# Fitting a nanobody to a thioredoxin family protein

The surface covered in this exercise lies where the C-terminal helix of a thioredoxin family protein from Flavobacteriaceae meets neighbouring strands and loops. It offers a mixture of hydrophobic, polar and charged groups to the binder, a nanobody with three binding loops, CDR1, CDR2 and CDR3.

Target sequence: MTPKIIQTEEEYKEVIENNDSVLIYFGTQSCGVSESMEEKVYGLIEEKFPKIKFFYVNINFSPKITATYNAFSEPTVLVYFSGKEYVRKSRHFGLFELENAIERIYNIFY

Starting nanobody: QVQLVESGGGLVQVGGSLRLSCVVSGSVDGFYKMGWYRQAPGKRREMVADIGYRGSTNYAGSVKGRFTISRDNAKKTSYLQMNNVKPEDTGVYYCRLRNLSEYWGQGTQVTVSS

Modelled complex:
């Protein structure tokens, strides 16, 4: 599955305001890399948190977004509920750690 | 500091209806899920219904189709509409609020008489 890509700050704001819950993955996407953290996070969302919309930001192509949301470390995952950031994981996080953080809020929100 | 106050319990005849309310007092940060649990004498406390902050609902199989949970976030209140009540619905009904913490009301007695 190919995630939707956010390129501008205006798009970013629209995405988090127009969706009840959103995950934004910040990375430097590489073609042909299997079992990447991005693919694992996308799979987690699809399987366990299907109400969360998944979006991607390329750190190299969107430096204004990266700076505005303090997402300089690859990877950075931000999760929003009702337009507010509730989960932030950067660099060295496990998939299980991310799952637990999301699940806590997801089960309250939904 | 957070307190839950249930009301609306009492005696109701089989097949009748009753509406429980739970008002949240105090400051509650962020989102919270509200729910109703019940306990009959000699039994474990069981989930009856819960409702997420955005209105997603879940019901125990034994009450599905008869009970309706709702909430009013502006009033910080949850409601449990109990229709077509049965003797097995008798028990103490507890309001639950969950966020990062867990809060319970003191309970309100519902007694279904034949």
């Amino acid at each position: 599955m190919t995630p939707k890509i956010i390129q501008t700050e205006e798009e970013y704001k629209e995405v988090i305001e127009n969706n009840d819950s959103v995950l934004i993955y910040f990375g430097t996407q590489s073609c042909g890399v299997s079992e990447s953290m991005e693919e694992k996070v996308y799979g987690l969302i699809e399987e366990k948190f299907p109400k969360i919309k998944f979006f991607y930001v390329n750190i190299n192509f969107s430096p204004k977004i990266t700076a505005t949301y303090n997402a300089f470390s690859e990877p950075t995952v931000l999760v929003y509920f009702s337009g507010k950031e509730y989960v932030r994981k950067s660099r060295h996080f496990g998939l299980f750690e991310l799952e637990n953080a999301i699940e806590r809020i997801y089960n309250i929100f939904y | 500091q957070v307190q839950l106050v249930e009301s609306g319990g009492g005696l109701v005849q089989v097949g009748g209806s009753l509406r429980l309310s739970c008002v949240v007092s105090g400051s509650v940060d962020g989102f919270y899920k509200m729910g109703w649990y019940r306990q009959a004498p000699g039994k474990r406390r069981e989930m009856v219904a819960d409702i997420g902050y955005r209105g997603s609902t879940n019901y125990a199989g034994s009450v599905k189709g008869r009970f309706t949970i709702s909430r009013d976030n502006a009033k910080k209140t949850s409601y449990l509409q109990m229709n077509n009540v049965k003797p097995e619905d008798t028990g103490v009904y507890y309001c639950r609020l969950r966020n990062l913490s867990e809060y319970w009301g003191q309970g309100t007695q519902v007694t279904v008489s034949s």

All structures and changes in binding described here are a computer model's predictions, and none is measured. Residues are numbered sequentially along each chain, without an antibody numbering scheme. Each variant is made from the best design so far, called the parent sequence, and compared with it. At the outset, the model cannot place the nanobody on the target with confidence.

## Positions across the three binding loops

Problem: What happens when R54F replaces a charged CDR2 side chain with an aromatic ring?

Solution: The variant ranks worse. Neither it nor the parent sequence has a reliable placement, so contacts cannot explain the drop.

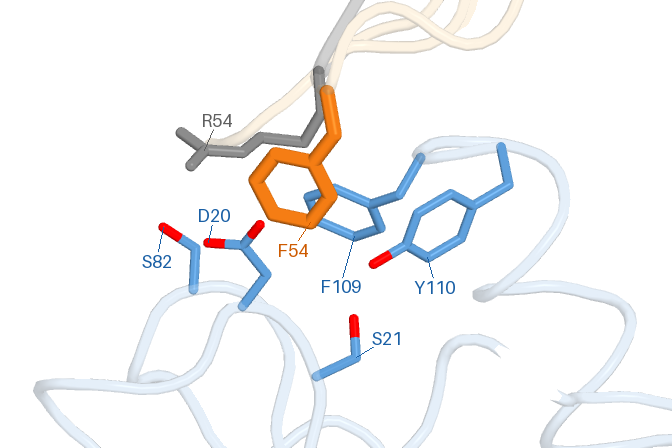
R54F near target D20, S82, F109 and Y110, with the old side chain gray, the new one orange and target residues blue. Here and below, any dashes link polar atoms that lie close in one sampled model; some don't hold up in repeat predictions, and the text doesn't count them.

Problem: How does R98L, which removes a positive charge from CDR3, compare?

Solution: It scores about level with the parent sequence. The leucine grazes target I108, apparently too lightly to matter, and R98 stays.

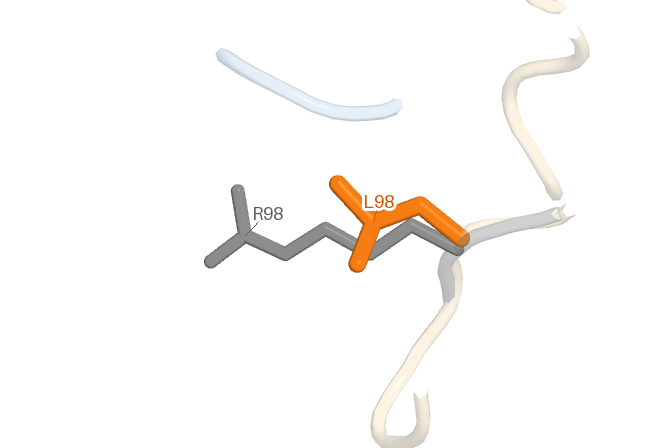
R98L, with no target residue close enough to be drawn.

Problem: What does N99Y do by giving CDR3 a larger, aromatic side chain?

Solution: The ranking is essentially unchanged. Tyrosine offers more surface than asparagine, but the nanobody's position remains uncertain, and the mutation is left behind.

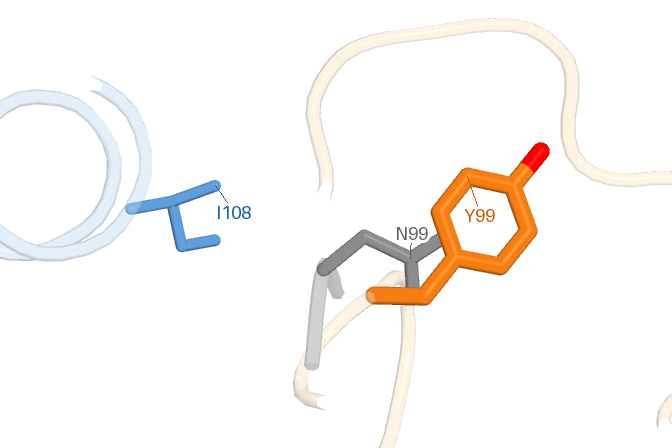
N99Y beside target I108.

Problem: How does the design respond when K33S shortens a CDR1 side chain and removes its charge?

Solution: It ranks about the same. With no dependable pose for either sequence, this says little about what the lysine could do at an interface. K33 stays.

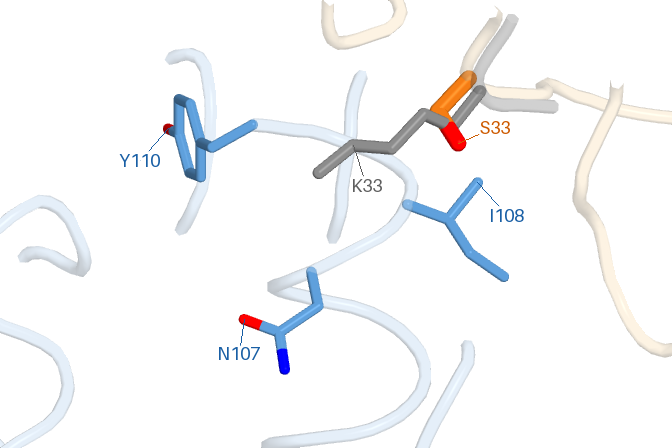
K33S near target N107, I108 and Y110.

Problem: What comes of combining aromatic residues in CDR2 and CDR3 as R54F/N99Y?

Solution: The pair scores below the parent sequence, as R54F does alone. The tyrosine brings no evident rescue, and there is still no trustworthy complex to inspect.

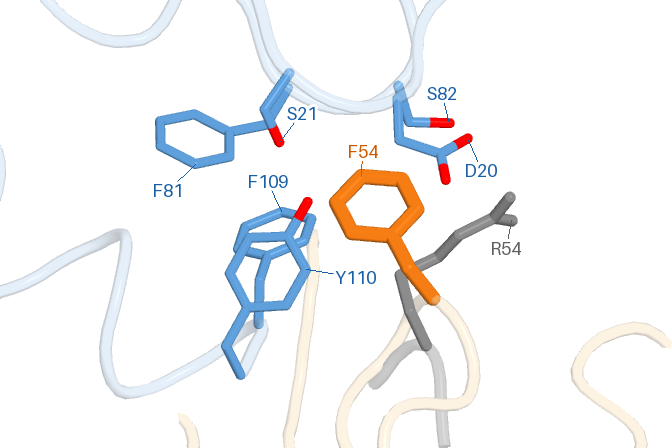
R54F from the double variant, near target D20, F81, F109 and Y110.

Problem: How does K33I fare, with a branched hydrocarbon in CDR1?

Solution: This variant is a poorer predicted binder. Isoleucine is tolerated less well than serine here, though without a settled pose the reason is unclear.

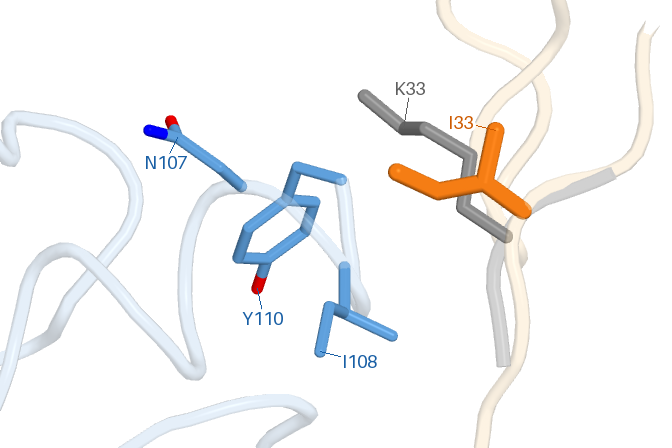
K33I near target N107, I108 and Y110.

Problem: What follows when F31W enlarges an aromatic ring in CDR1?

Solution: The design ranks worse. Tryptophan may be too bulky, but that is a guess because neither sequence docks convincingly. The starting sequence remains the parent.

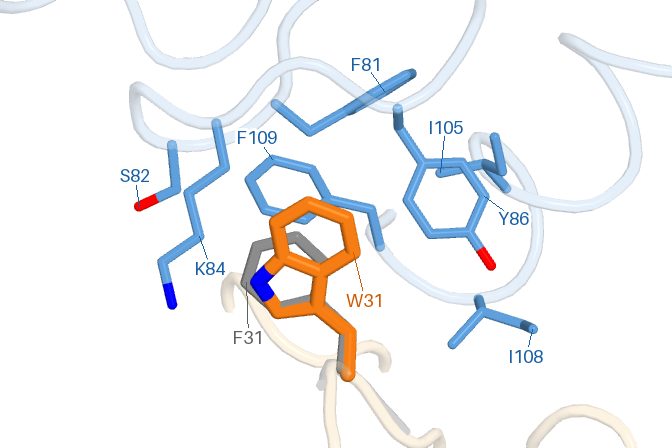
F31W among target F81, Y86, I105, I108 and F109.

Problem: What is the effect of R54I, an aliphatic replacement in CDR2?

Solution: The modelled interface improves, and R54I enters the parent sequence. The nanobody now has a defined pose, in which I54 rests against target D20, F109 and Y110 and forms a backbone-to-backbone hydrogen bond with F109. A nonpolar side chain plausibly suits those two rings better than arginine does. Hydrophobicity cannot be the whole explanation, however, since phenylalanine ranks worse in the same background.

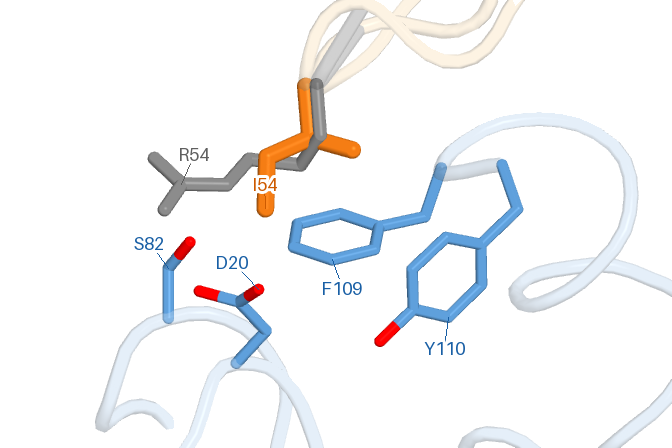
R54I beside target D20, S82, F109 and Y110.

## Around the target's C-terminal helix

Problem: What changes when L100P restricts the backbone of CDR3?

Solution: The variant scores about even with the parent sequence. L100 only brushes target R104 and I108, and proline keeps the faint contact with I108. Little seems to be at stake, and leucine is retained.

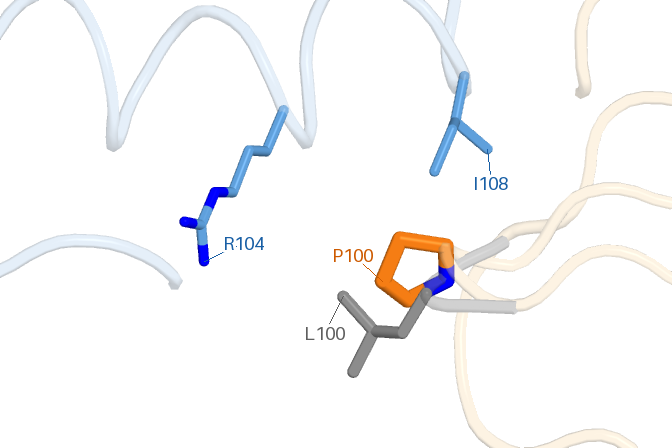
L100P near target R104 and I108.

Problem: How does F31V, which exchanges a CDR1 ring for a small branched group, perform?

Solution: Its rank hardly moves. F31 lies against target F81, Y86 and F109. Valine gives up F81, keeps the other two, reaches I108 and adds a hydrogen bond to Y86 through its backbone. The gains and losses may cancel, suggesting that this hydrophobic patch does not require a ring. The parent sequence keeps F31.

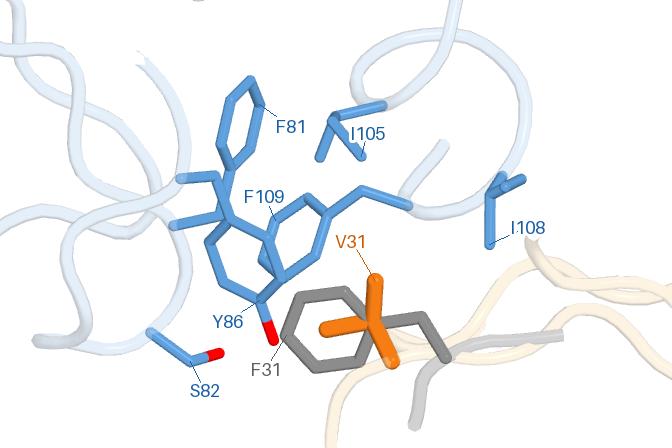
F31V among target F81, Y86, I108 and F109.

Problem: What happens when K33Y puts an aromatic side chain into CDR1?

Solution: The modelled interface deteriorates sharply. In the parent sequence, K33 hydrogen-bonds to the backbone of target N107 and lies against I108, whereas the tyrosine variant loses its reliable pose. Lysine probably fits because its flexible hydrocarbon stem can cover I108 while its amine reaches a backbone carbonyl near the helix end. Neither tyrosine nor isoleucine can copy that arrangement, so the earlier K33I result points the same way.

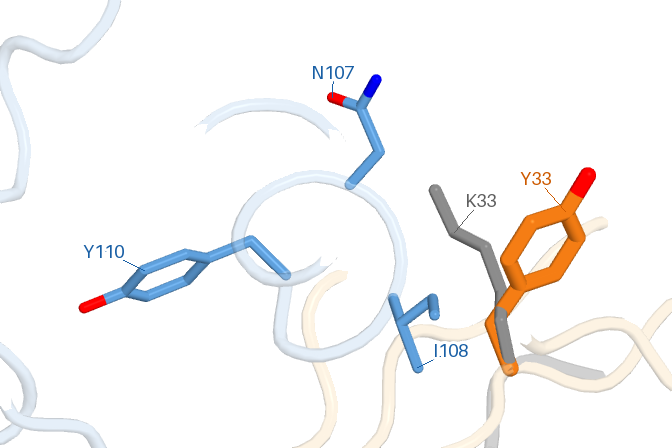
K33Y near target N107, I108 and Y110.

Problem: How does Y32R/I54H compare, with more polar residues in both CDR1 and CDR2?

Solution: It is a far poorer predicted binder, and the model can no longer place it securely. Y32 has only a glancing contact with target I108, while I54 sits against D20, F109 and Y110. That makes position 54 the more obvious suspect, but neither mutation is tested alone. Both are discarded.

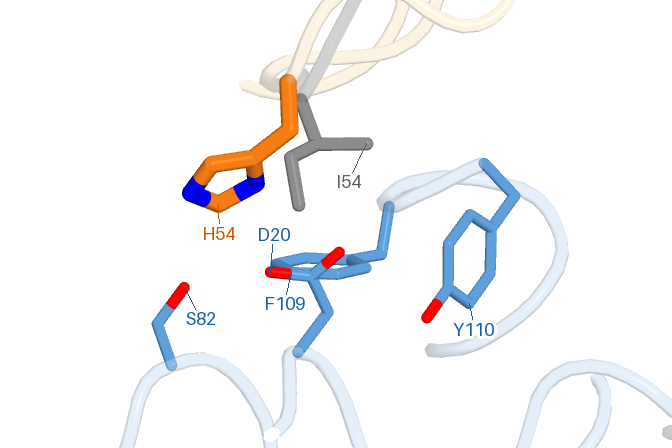
I54H from the double variant, laid onto the earlier design's pose near target D20, F109 and Y110.

## CDR2, its neighbours and the target's loops

Problem: What results from F31P/S56Y, which puts proline in CDR1 and tyrosine in CDR2?

Solution: The variant scores above the parent sequence and replaces it. P31 trades target F81 for I108 while keeping Y86 and F109, much as valine does. S56 touches only target Y110, but Y56 packs against both Y110 and K51 and hydrogen-bonds to K51. Its ring can plausibly cover the neighbouring ring and the lysine's stem, with its hydroxyl available for polar contact.

Elsewhere, binder N58 gains a hydrogen bond to the backbone of Y110. Binder Y53 and I54 lose their backbone bonds to F109, and I54 loses contact with Y110. The net gain belongs to the pair of mutations, since neither is isolated.

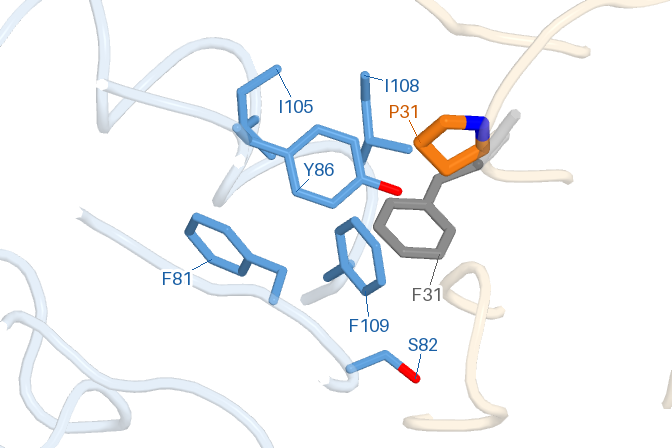
F31P from the double variant, among target F81, Y86, I108 and F109.

Problem: What happens when I54R/Y56S restores the starting CDR2 while P31 remains?

Solution: The design ranks far worse, and the parent sequence stands. The defined pose disappears, taking with it the packing of I54 on target D20 and F109 and of Y56 on K51 and Y110. P31 alone is therefore not enough to hold the modelled complex together, although the two reversions cannot be weighed separately.

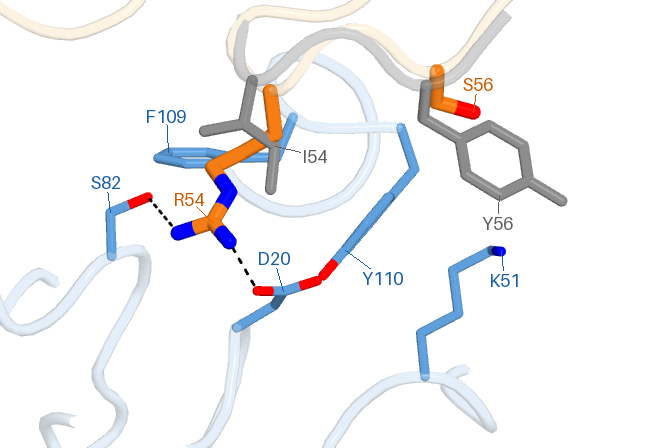
I54R/Y56S near target D20, K51, F109 and Y110.

Problem: How does Y53Q fare, exchanging a CDR2 ring for a flexible amide?

Solution: The modelled interface holds roughly steady. Like tyrosine, glutamine packs against target F109 and forms a backbone-to-backbone hydrogen bond with I108. That bond needs no particular side chain, which may explain the tolerance. Y53 is kept.

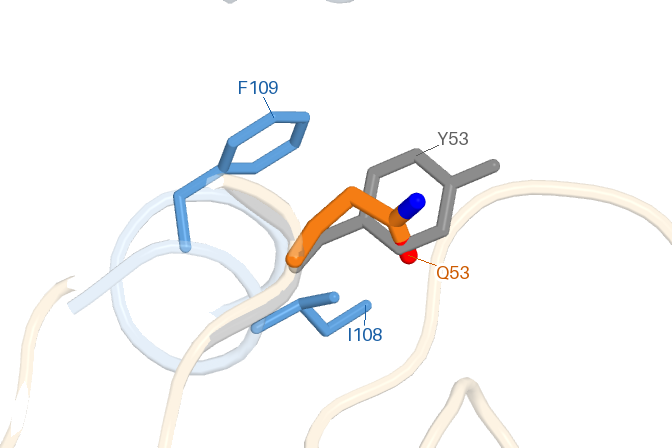
Y53Q beside target I108 and F109.

Problem: What does L100V do by shortening a hydrophobic side chain in CDR3?

Solution: It ranks alongside the parent sequence and is not adopted. Leucine just reaches target R104, while valine has no consistent contact. Together with L100P, this suggests that position 100 contributes little.

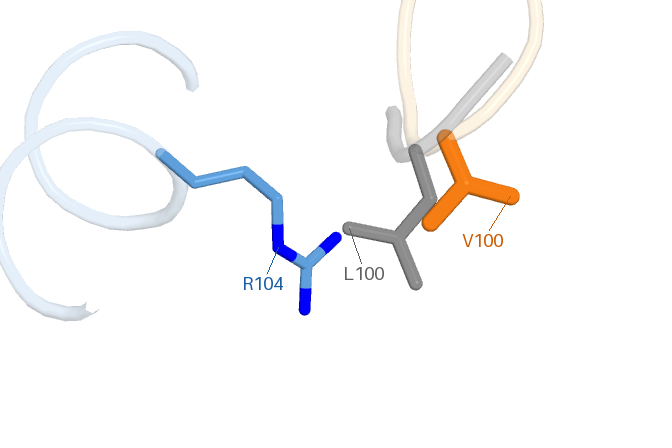
L100V near target R104.

Problem: How does I54F compare, placing a ring in CDR2 with P31 and Y56 present?

Solution: The variant is a better predicted binder and becomes the parent sequence. F54 keeps the contacts of isoleucine with target D20 and F109 and extends to S82 and Y110. The backbones of both Y53 and F54 again hydrogen-bond to F109, while Y56 still packs on K51 and Y110, now without its hydrogen bond.

The broader ring seems to fill the space between the helix end and the loops more fully. Yet phenylalanine here ranks worse in the starting sequence, so its benefit appears to depend on the surrounding residues.

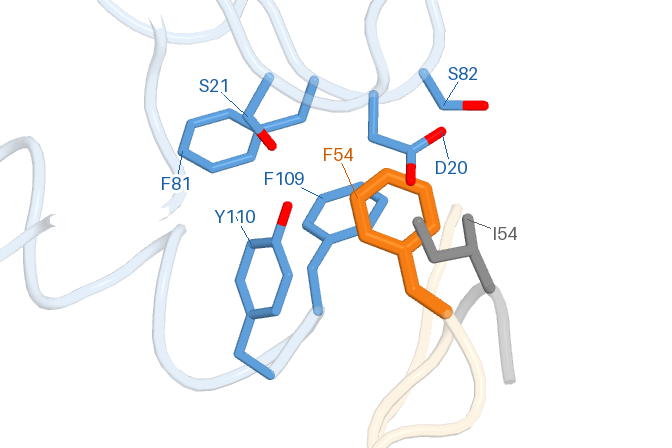
I54F among target D20, S82, F109 and Y110.

Problem: What is the effect of F54Y/Y56L, which adds a hydroxyl at one CDR2 position and removes a ring at another?

Solution: This variant scores far below the parent sequence and is dropped. Y54 keeps the same packing partners and hydrogen-bonds to the backbones of target D20 and S82, but loses the backbone bond to F109. L56 only skims K51 and Y110, where tyrosine packs against both. Either change could be responsible, and the new hydrogen bonds do not make up for what is lost.

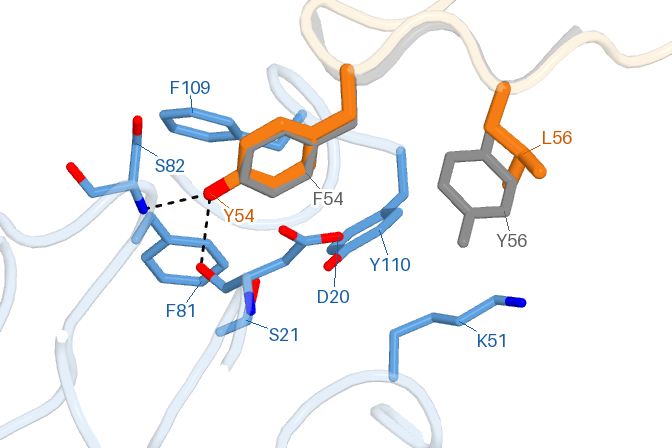
F54Y/Y56L near target D20, K51, S82, F109 and Y110.

## What the target asks of a binder

The best design carries F31P/R54F/S56Y. It ranks far better than the start, and its interface is predicted with moderate confidence.

Final nanobody: QVQLVESGGGLVQVGGSLRLSCVVSGSVDGPYKMGWYRQAPGKRREMVADIGYFGYTNYAGSVKGRFTISRDNAKKTSYLQMNNVKPEDTGVYYCRLRNLSEYWGQGTQVTVSS

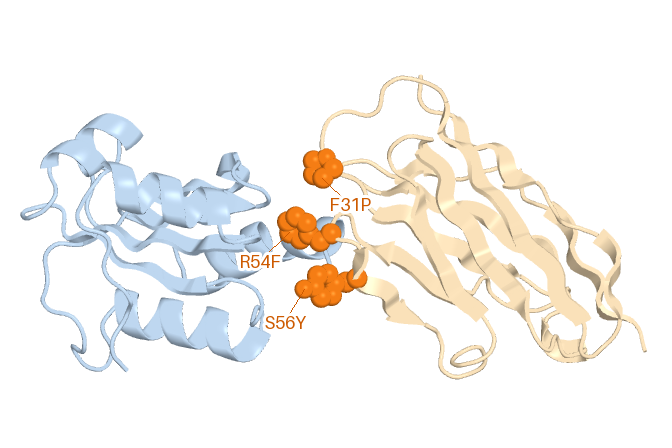
The whole final complex, with the target pale blue, the binder pale orange and side chains that differ from the start shown as orange spheres.

The predictions favor a binder that grips target N107 through Y110, mainly with CDR1 and CDR2. At binder position 54 they favor a hydrophobic side chain against F109 and the adjacent loops: isoleucine establishes a pose, and phenylalanine does better once P31 and Y56 are present. Tyrosine at 56 spans target K51 and Y110, although its contribution is never tested alone. Lysine at 33 supplies both a bond to the backbone of N107 and packing on I108.

A compact nonpolar residue at 31 is enough to cover target Y86, I108 and F109. Binder positions 53, 54 and 58 bond to the target's terminal backbone, and 53 accepts either tyrosine or glutamine. The CDR3 mutations tested alone make little difference, even though L100 rests on target R104 in the final model.

The predictions argue against isoleucine or tyrosine at 33 and, less firmly, tryptophan at 31. They also disfavor the paired changes that make 54 more polar while removing the tyrosine at 32 or 56. What they favor is nonpolar packing around the helix end, with the hydrogen bonds to its backbone preserved.